The target is a bacterial high molecular weight rubredoxin, or possibly one domain of it. Its site for this 90-residue minibinder is formed by helices and nearby loops, where a tryptophan and small side chains lie among charged groups. All structures, contacts and effects on binding described here are computed, not measured.

Target sequence: MKAAPTALSLFWAPLCAVGSHGSGGPNAQICLAVVGASIVPERPRVIVGLWKTNLTHDLVRSSGSFALTLLDEAQHELLWPLGIRSGREGPKLQGLPYALTPRDDPWFPGGVAAFDCTVLATLDAGDASFFLAAVEGVLEERDGVPLRWPRAQELLGPAFATAWEAKAARNRAAASSLMRWLESDG

Starting binder sequence: GEESDDDGYNKTLEKSMKIAIEDLKEYFQDKIKEVKKSGGKDSEEAKEKIKEKFEDVFDDLYDFLKKKGSTELLELLEEMKEKVEELFKN

The binder meets the target with its first two helices. Each mutant is made from, and compared with, the best design so far.

Should we expect K15→Q + F28→Q to leave binding intact, or change it? Change it, much for the worse, according to the prediction. In helix 1, binder K15 lies against the likewise positive target R85, and glutamine replaces that repulsion with a hydrogen bond. Farther along, binder F28 rests on target T162, whereas Q28 makes no lasting contact. Losing the hydrophobic ring is the likelier cause, though the two mutations are not separated. The starting design stays.

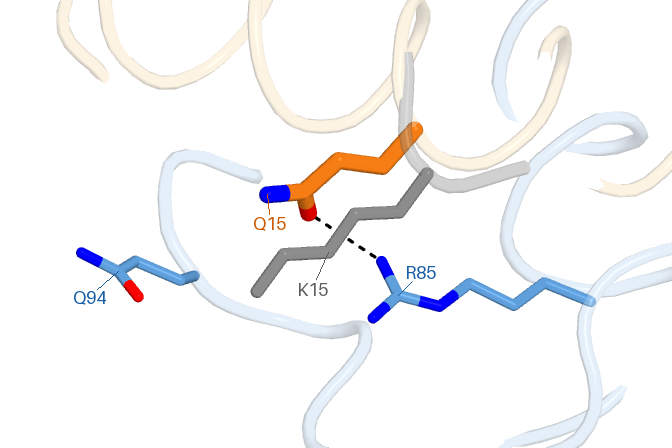
Binder K15→Q near target R85 and Q94, with the old side chain gray, the new one orange and target residues blue. Only one of the repeated predictions is pictured each time, with dashes for its possible hydrogen bonds; some don't hold up in repeat predictions, and the text doesn't count them.

Does L61→F make the binder–target association less stable? No, it is predicted to become more stable. In helix 2, binder L61 touches only target A159, while phenylalanine also reaches target W80. The larger ring probably fills space between these two nonpolar groups. Elsewhere, binder Y9 gains a hydrogen bond to target E77 and contact with target P97, and binder L13 trades target W80 for E77. This becomes the best design so far.

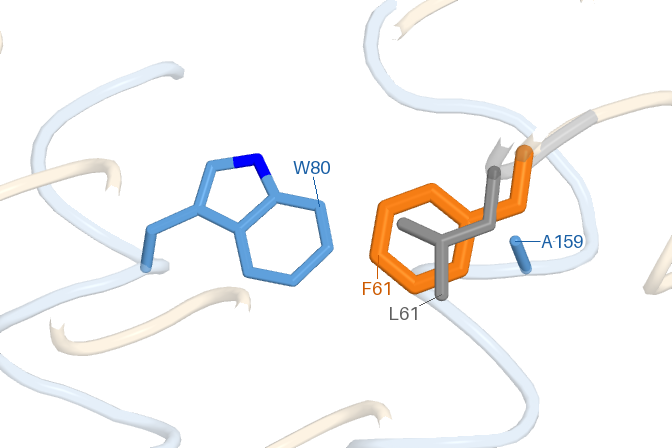
Binder L61→F with target W80 and A159.

Would you say L24→A hurts or helps binding? It hurts predicted binding badly. Binder L24, in helix 1, sits against target T162 and A163, but alanine only grazes T162. Binder F61 also loses target W80. Such small target residues seem to need a sizeable partner to close the gap. Leucine is kept.

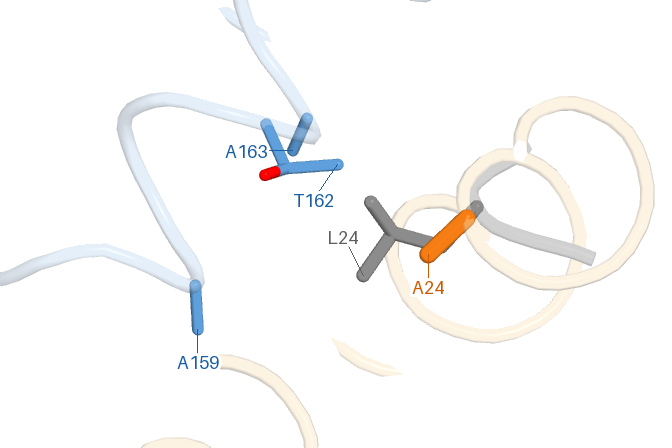
Binder L24→A with target A159, T162 and A163.

Does S16→G + S70→A render the binder less effective? Yes, it is modelled as less effective. Binder S16, in helix 1, lies on target W80, and glycine only brushes that residue and its neighbours. Binder loop position 70 has no stable target contact either way. Glycine removes a packing surface and tends to destabilize helices, making it the more plausible cause, although it is not tested alone. Neither mutation is kept.

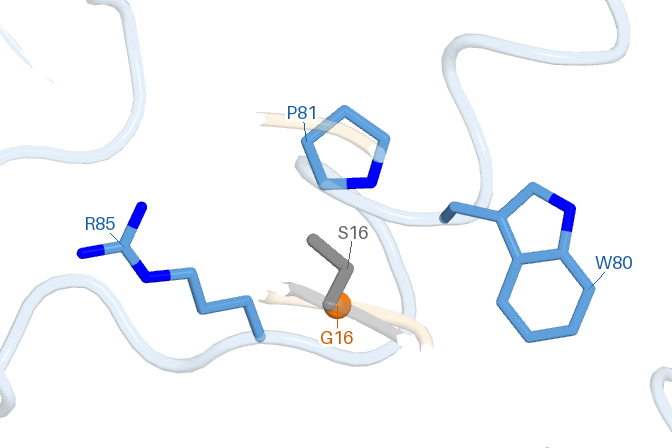
Binder S16→G with target W80, P81 and R85.

Is E2→N harmful or helpful? Neither, by the prediction. Binder position 2 is in the N-terminal loop, where neither side chain settles against the target, so removing the charge presumably matters little. The best design so far is unchanged.

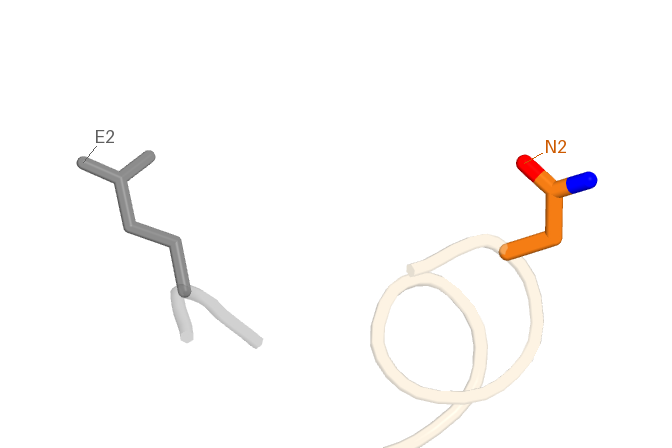
Binder E2→N, with the old binder overlaid on the new pose and no target residue near enough to draw.

Should we expect V57→T to preserve binding, or alter it? Alter it, for the worse, in the model. In helix 2, threonine keeps valine's contacts with target A159 and T162 and adds a hydrogen bond to T162. Binder K53 also gains a salt bridge to target E165. These gains do not explain the decline. Perhaps stripping water from the hydroxyl costs more than its new bond repays. Valine stays.

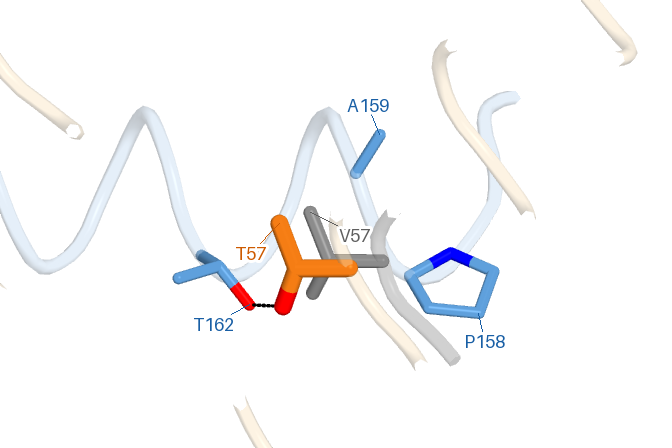
Binder V57→T with target P158, A159 and T162.

Does E2→N + M17→L make the association less stable? No, computed stability is about the same. Binder position 2 remains free of the target, and in helix 1 leucine leans on target W80 as methionine does. Binder L13 regains W80, while binder Y9 and L13 lose contacts around target E77. One hydrophobic side chain appears able to replace the other, but neither mutation is adopted.

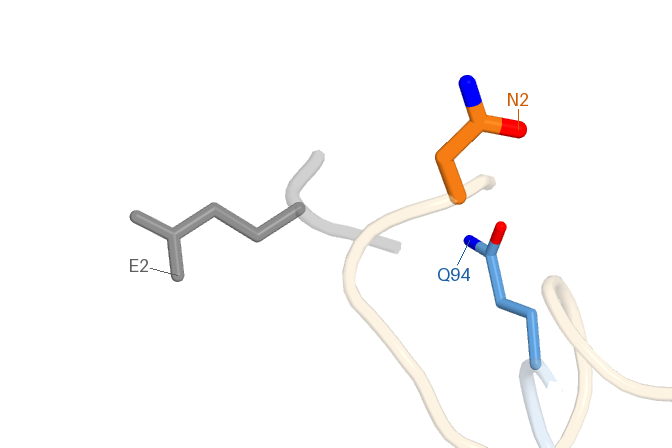
Binder E2→N near target Q94, with the old binder overlaid on the new pose.

Can you say whether S4→Y + M17→L hurts or helps binding? It is predicted to do neither. Unlike serine, tyrosine in the binder's N-terminal loop reaches target L78 and P97, and binder L17 again meets target W80. However, binder Y9 loses target P97 and binder T12 loses target L96, so the gains may merely offset the losses. The pair is not kept.

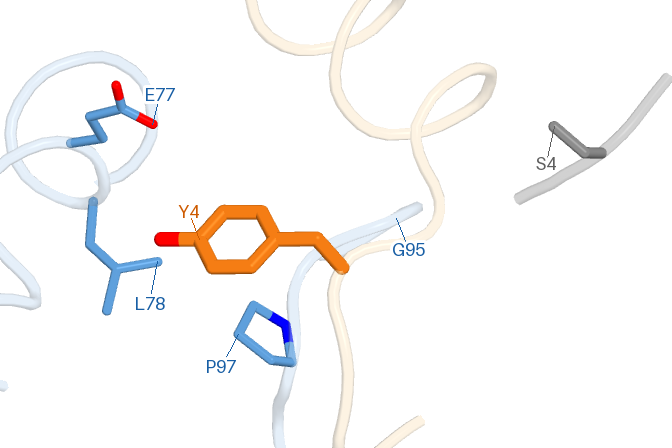
Binder S4→Y with target E77, L78, G95 and P97, the old binder overlaid on the new pose.

Does E3→N + D23→L render the binder less effective? No, it is expected to be about equally effective. Binder loop position 3, previously unengaged, now touches target Y98 and forms a backbone hydrogen bond with it. In helix 1, binder D23 only skims target A166, K167 and R170, whereas leucine nestles against all three. The contacts alone do not explain why no benefit follows. The best design so far still carries only L61→F.

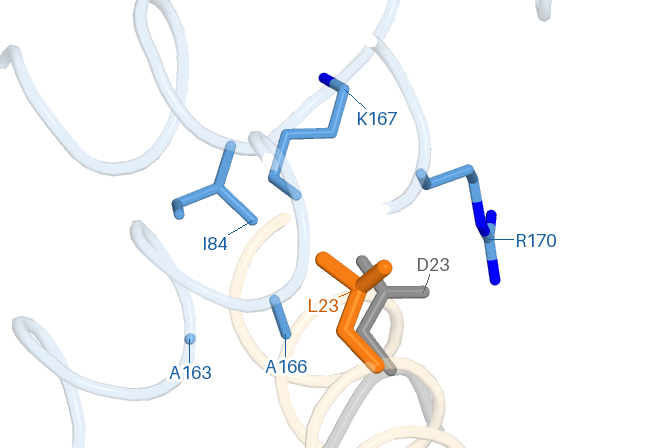
Binder D23→L with target A166, K167 and R170.

Is L13→I + I19→D harmful or helpful? Harmful, the prediction suggests. Both lie in helix 1. Binder L13 touches target E77 and P81, but isoleucine keeps only P81, perhaps because it branches closer to the backbone. Binder D19 replaces isoleucine's packing against target R85 with a salt bridge, while approaching the negative target E89. Either mutation could be responsible, and the mutant is set aside.

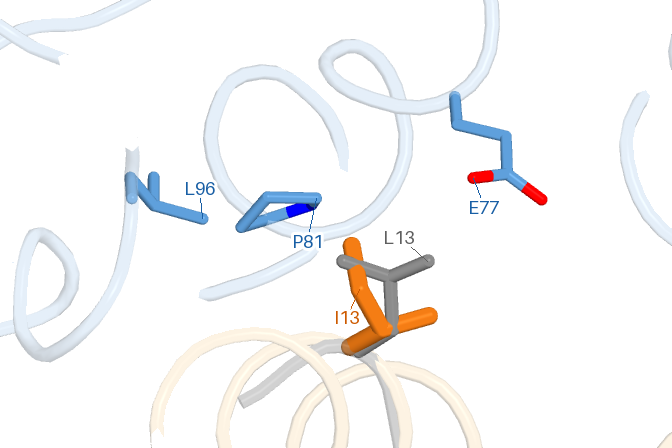
Binder L13→I with target E77, P81 and L96.

Should we expect I19→D + D23→L to leave binding intact, or change it? Change it, for the better, as modelled. Binder D19 again pairs with target R85 despite nearby E89, and binder K15 no longer holds its charge close to R85. Binder L23 covers target A166, K167 and R170, probably using the hydrocarbon stems of the two long side chains.

Neither mutation gave a gain with its earlier partner, so they may work together, in effect moving a negative charge toward target R85 and a hydrophobic group toward target A166. Alternatively, those partners masked a benefit. Both join L61→F in the best design so far.

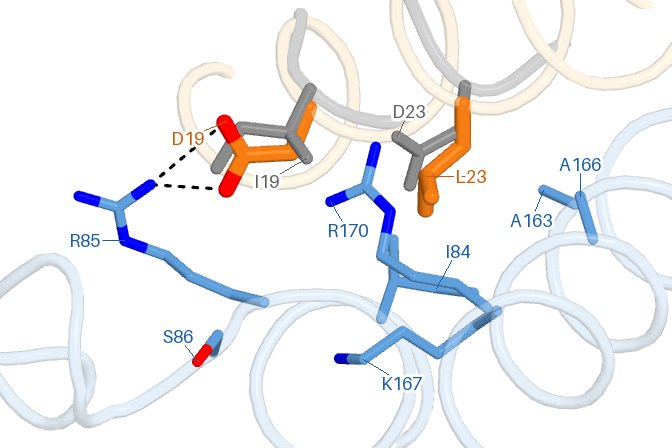
Binder I19→D + D23→L with target R85, A166, K167 and R170.

Does S4→Y make the association less stable? No, predicted stability is about the same. This time tyrosine, like serine, finds no lasting hold on the target, suggesting that its earlier loop contacts are not dependable. Serine stays.

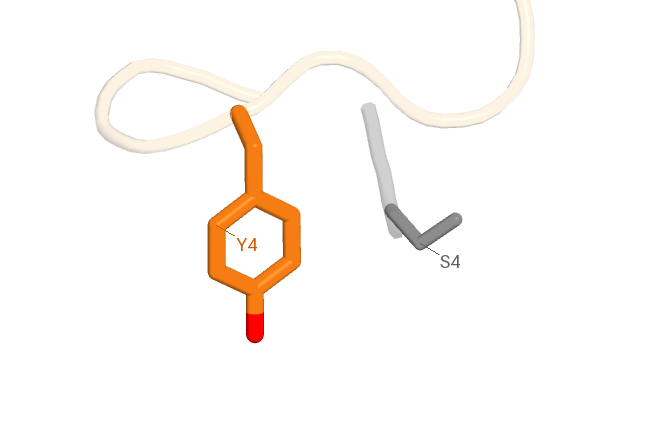
Binder S4→Y, with the old binder overlaid on the new pose and no target residue close enough to show.

Would you say L23→Y + D60→L hurts or helps binding? It hurts, in the prediction. Tyrosine keeps the contacts of binder L23 and adds target I84. In helix 2, binder L60 still touches target P158 and A159 but cannot make aspartate's hydrogen bond to the A159 backbone. Binder Y9 also loses target E77 and P97. The missing bonds or the added bulk could be responsible, and neither mutation is retained.

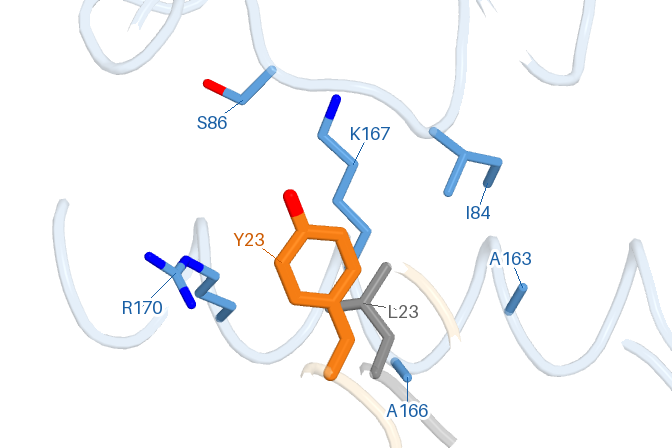
Binder L23→Y with target I84, A166, K167 and R170.

Does L24→F + F61→L render the binder less effective? Yes, it is computed to bind less well. Binder F24 adds target A159 to leucine's contacts with T162 and A163, but binder L61 loses target W80 and scarcely reaches A159. Undoing the earlier gain at position 61 probably contributes, while the effect of F24 alone is unknown. The best design so far stands.

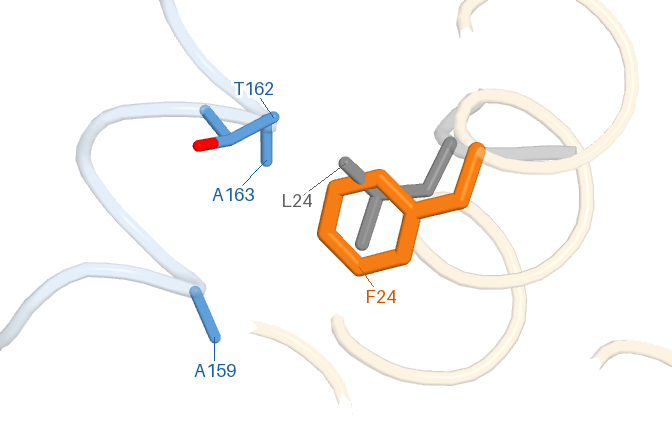
Binder L24→F with target A159, T162 and A163.

Is A20→E harmful or helpful? Very harmful, as predicted. Binder A20, in helix 1, lightly touches target W80, I84 and A163. Glutamate hydrogen-bonds to W80 and presses on A163, but binder F61 loses target W80 and binder D60 loses its packing against target A159. A long, charged side chain probably fits poorly in this confined space and disturbs its neighbours. Alanine stays.

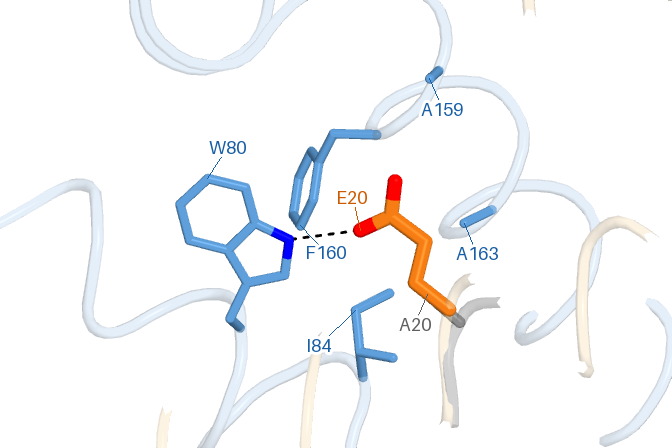
Binder A20→E with target W80, I84, A159 and A163.

The best design overall carries I19→D + D23→L + L61→F. It is predicted to bind far better than the starting design, with a confidently modelled interface.

Final binder sequence: GEESDDDGYNKTLEKSMKDAIELLKEYFQDKIKEVKKSGGKDSEEAKEKIKEKFEDVFDDFYDFLKKKGSTELLELLEEMKEKVEELFKN

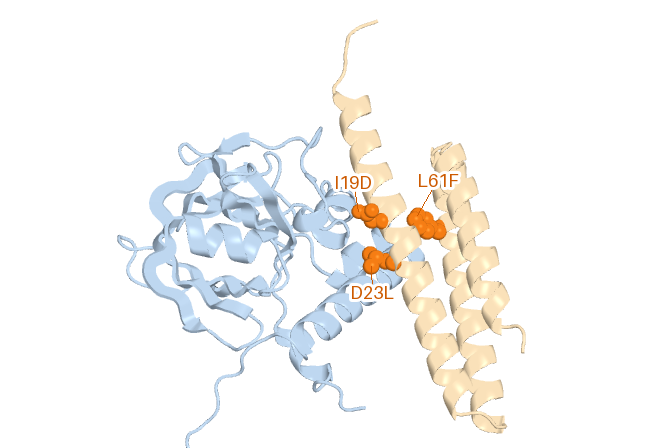
The final complex, with the target pale blue, the binder pale orange and the mutated side chains as orange spheres.

The predictions favor a hydrophobic core over target W80, A159, T162 and A163. On the binder, that means phenylalanine at 61, leucine rather than alanine at 24, valine rather than threonine at 57, and a small residue at 20. Methionine and leucine both seem acceptable at 17. Paired mutations suggest, less firmly, keeping binder L13, S16, F28 and the backbone-binding D60. They also favor combining aspartate at 19, facing target R85, with leucine at 23, against target A166, K167 and R170.

Changes to the binder's N-terminal loop bring no evident predicted gain. What the predictions disfavor is shrinking core side chains or putting polar groups among them, even when a new hydrogen bond forms.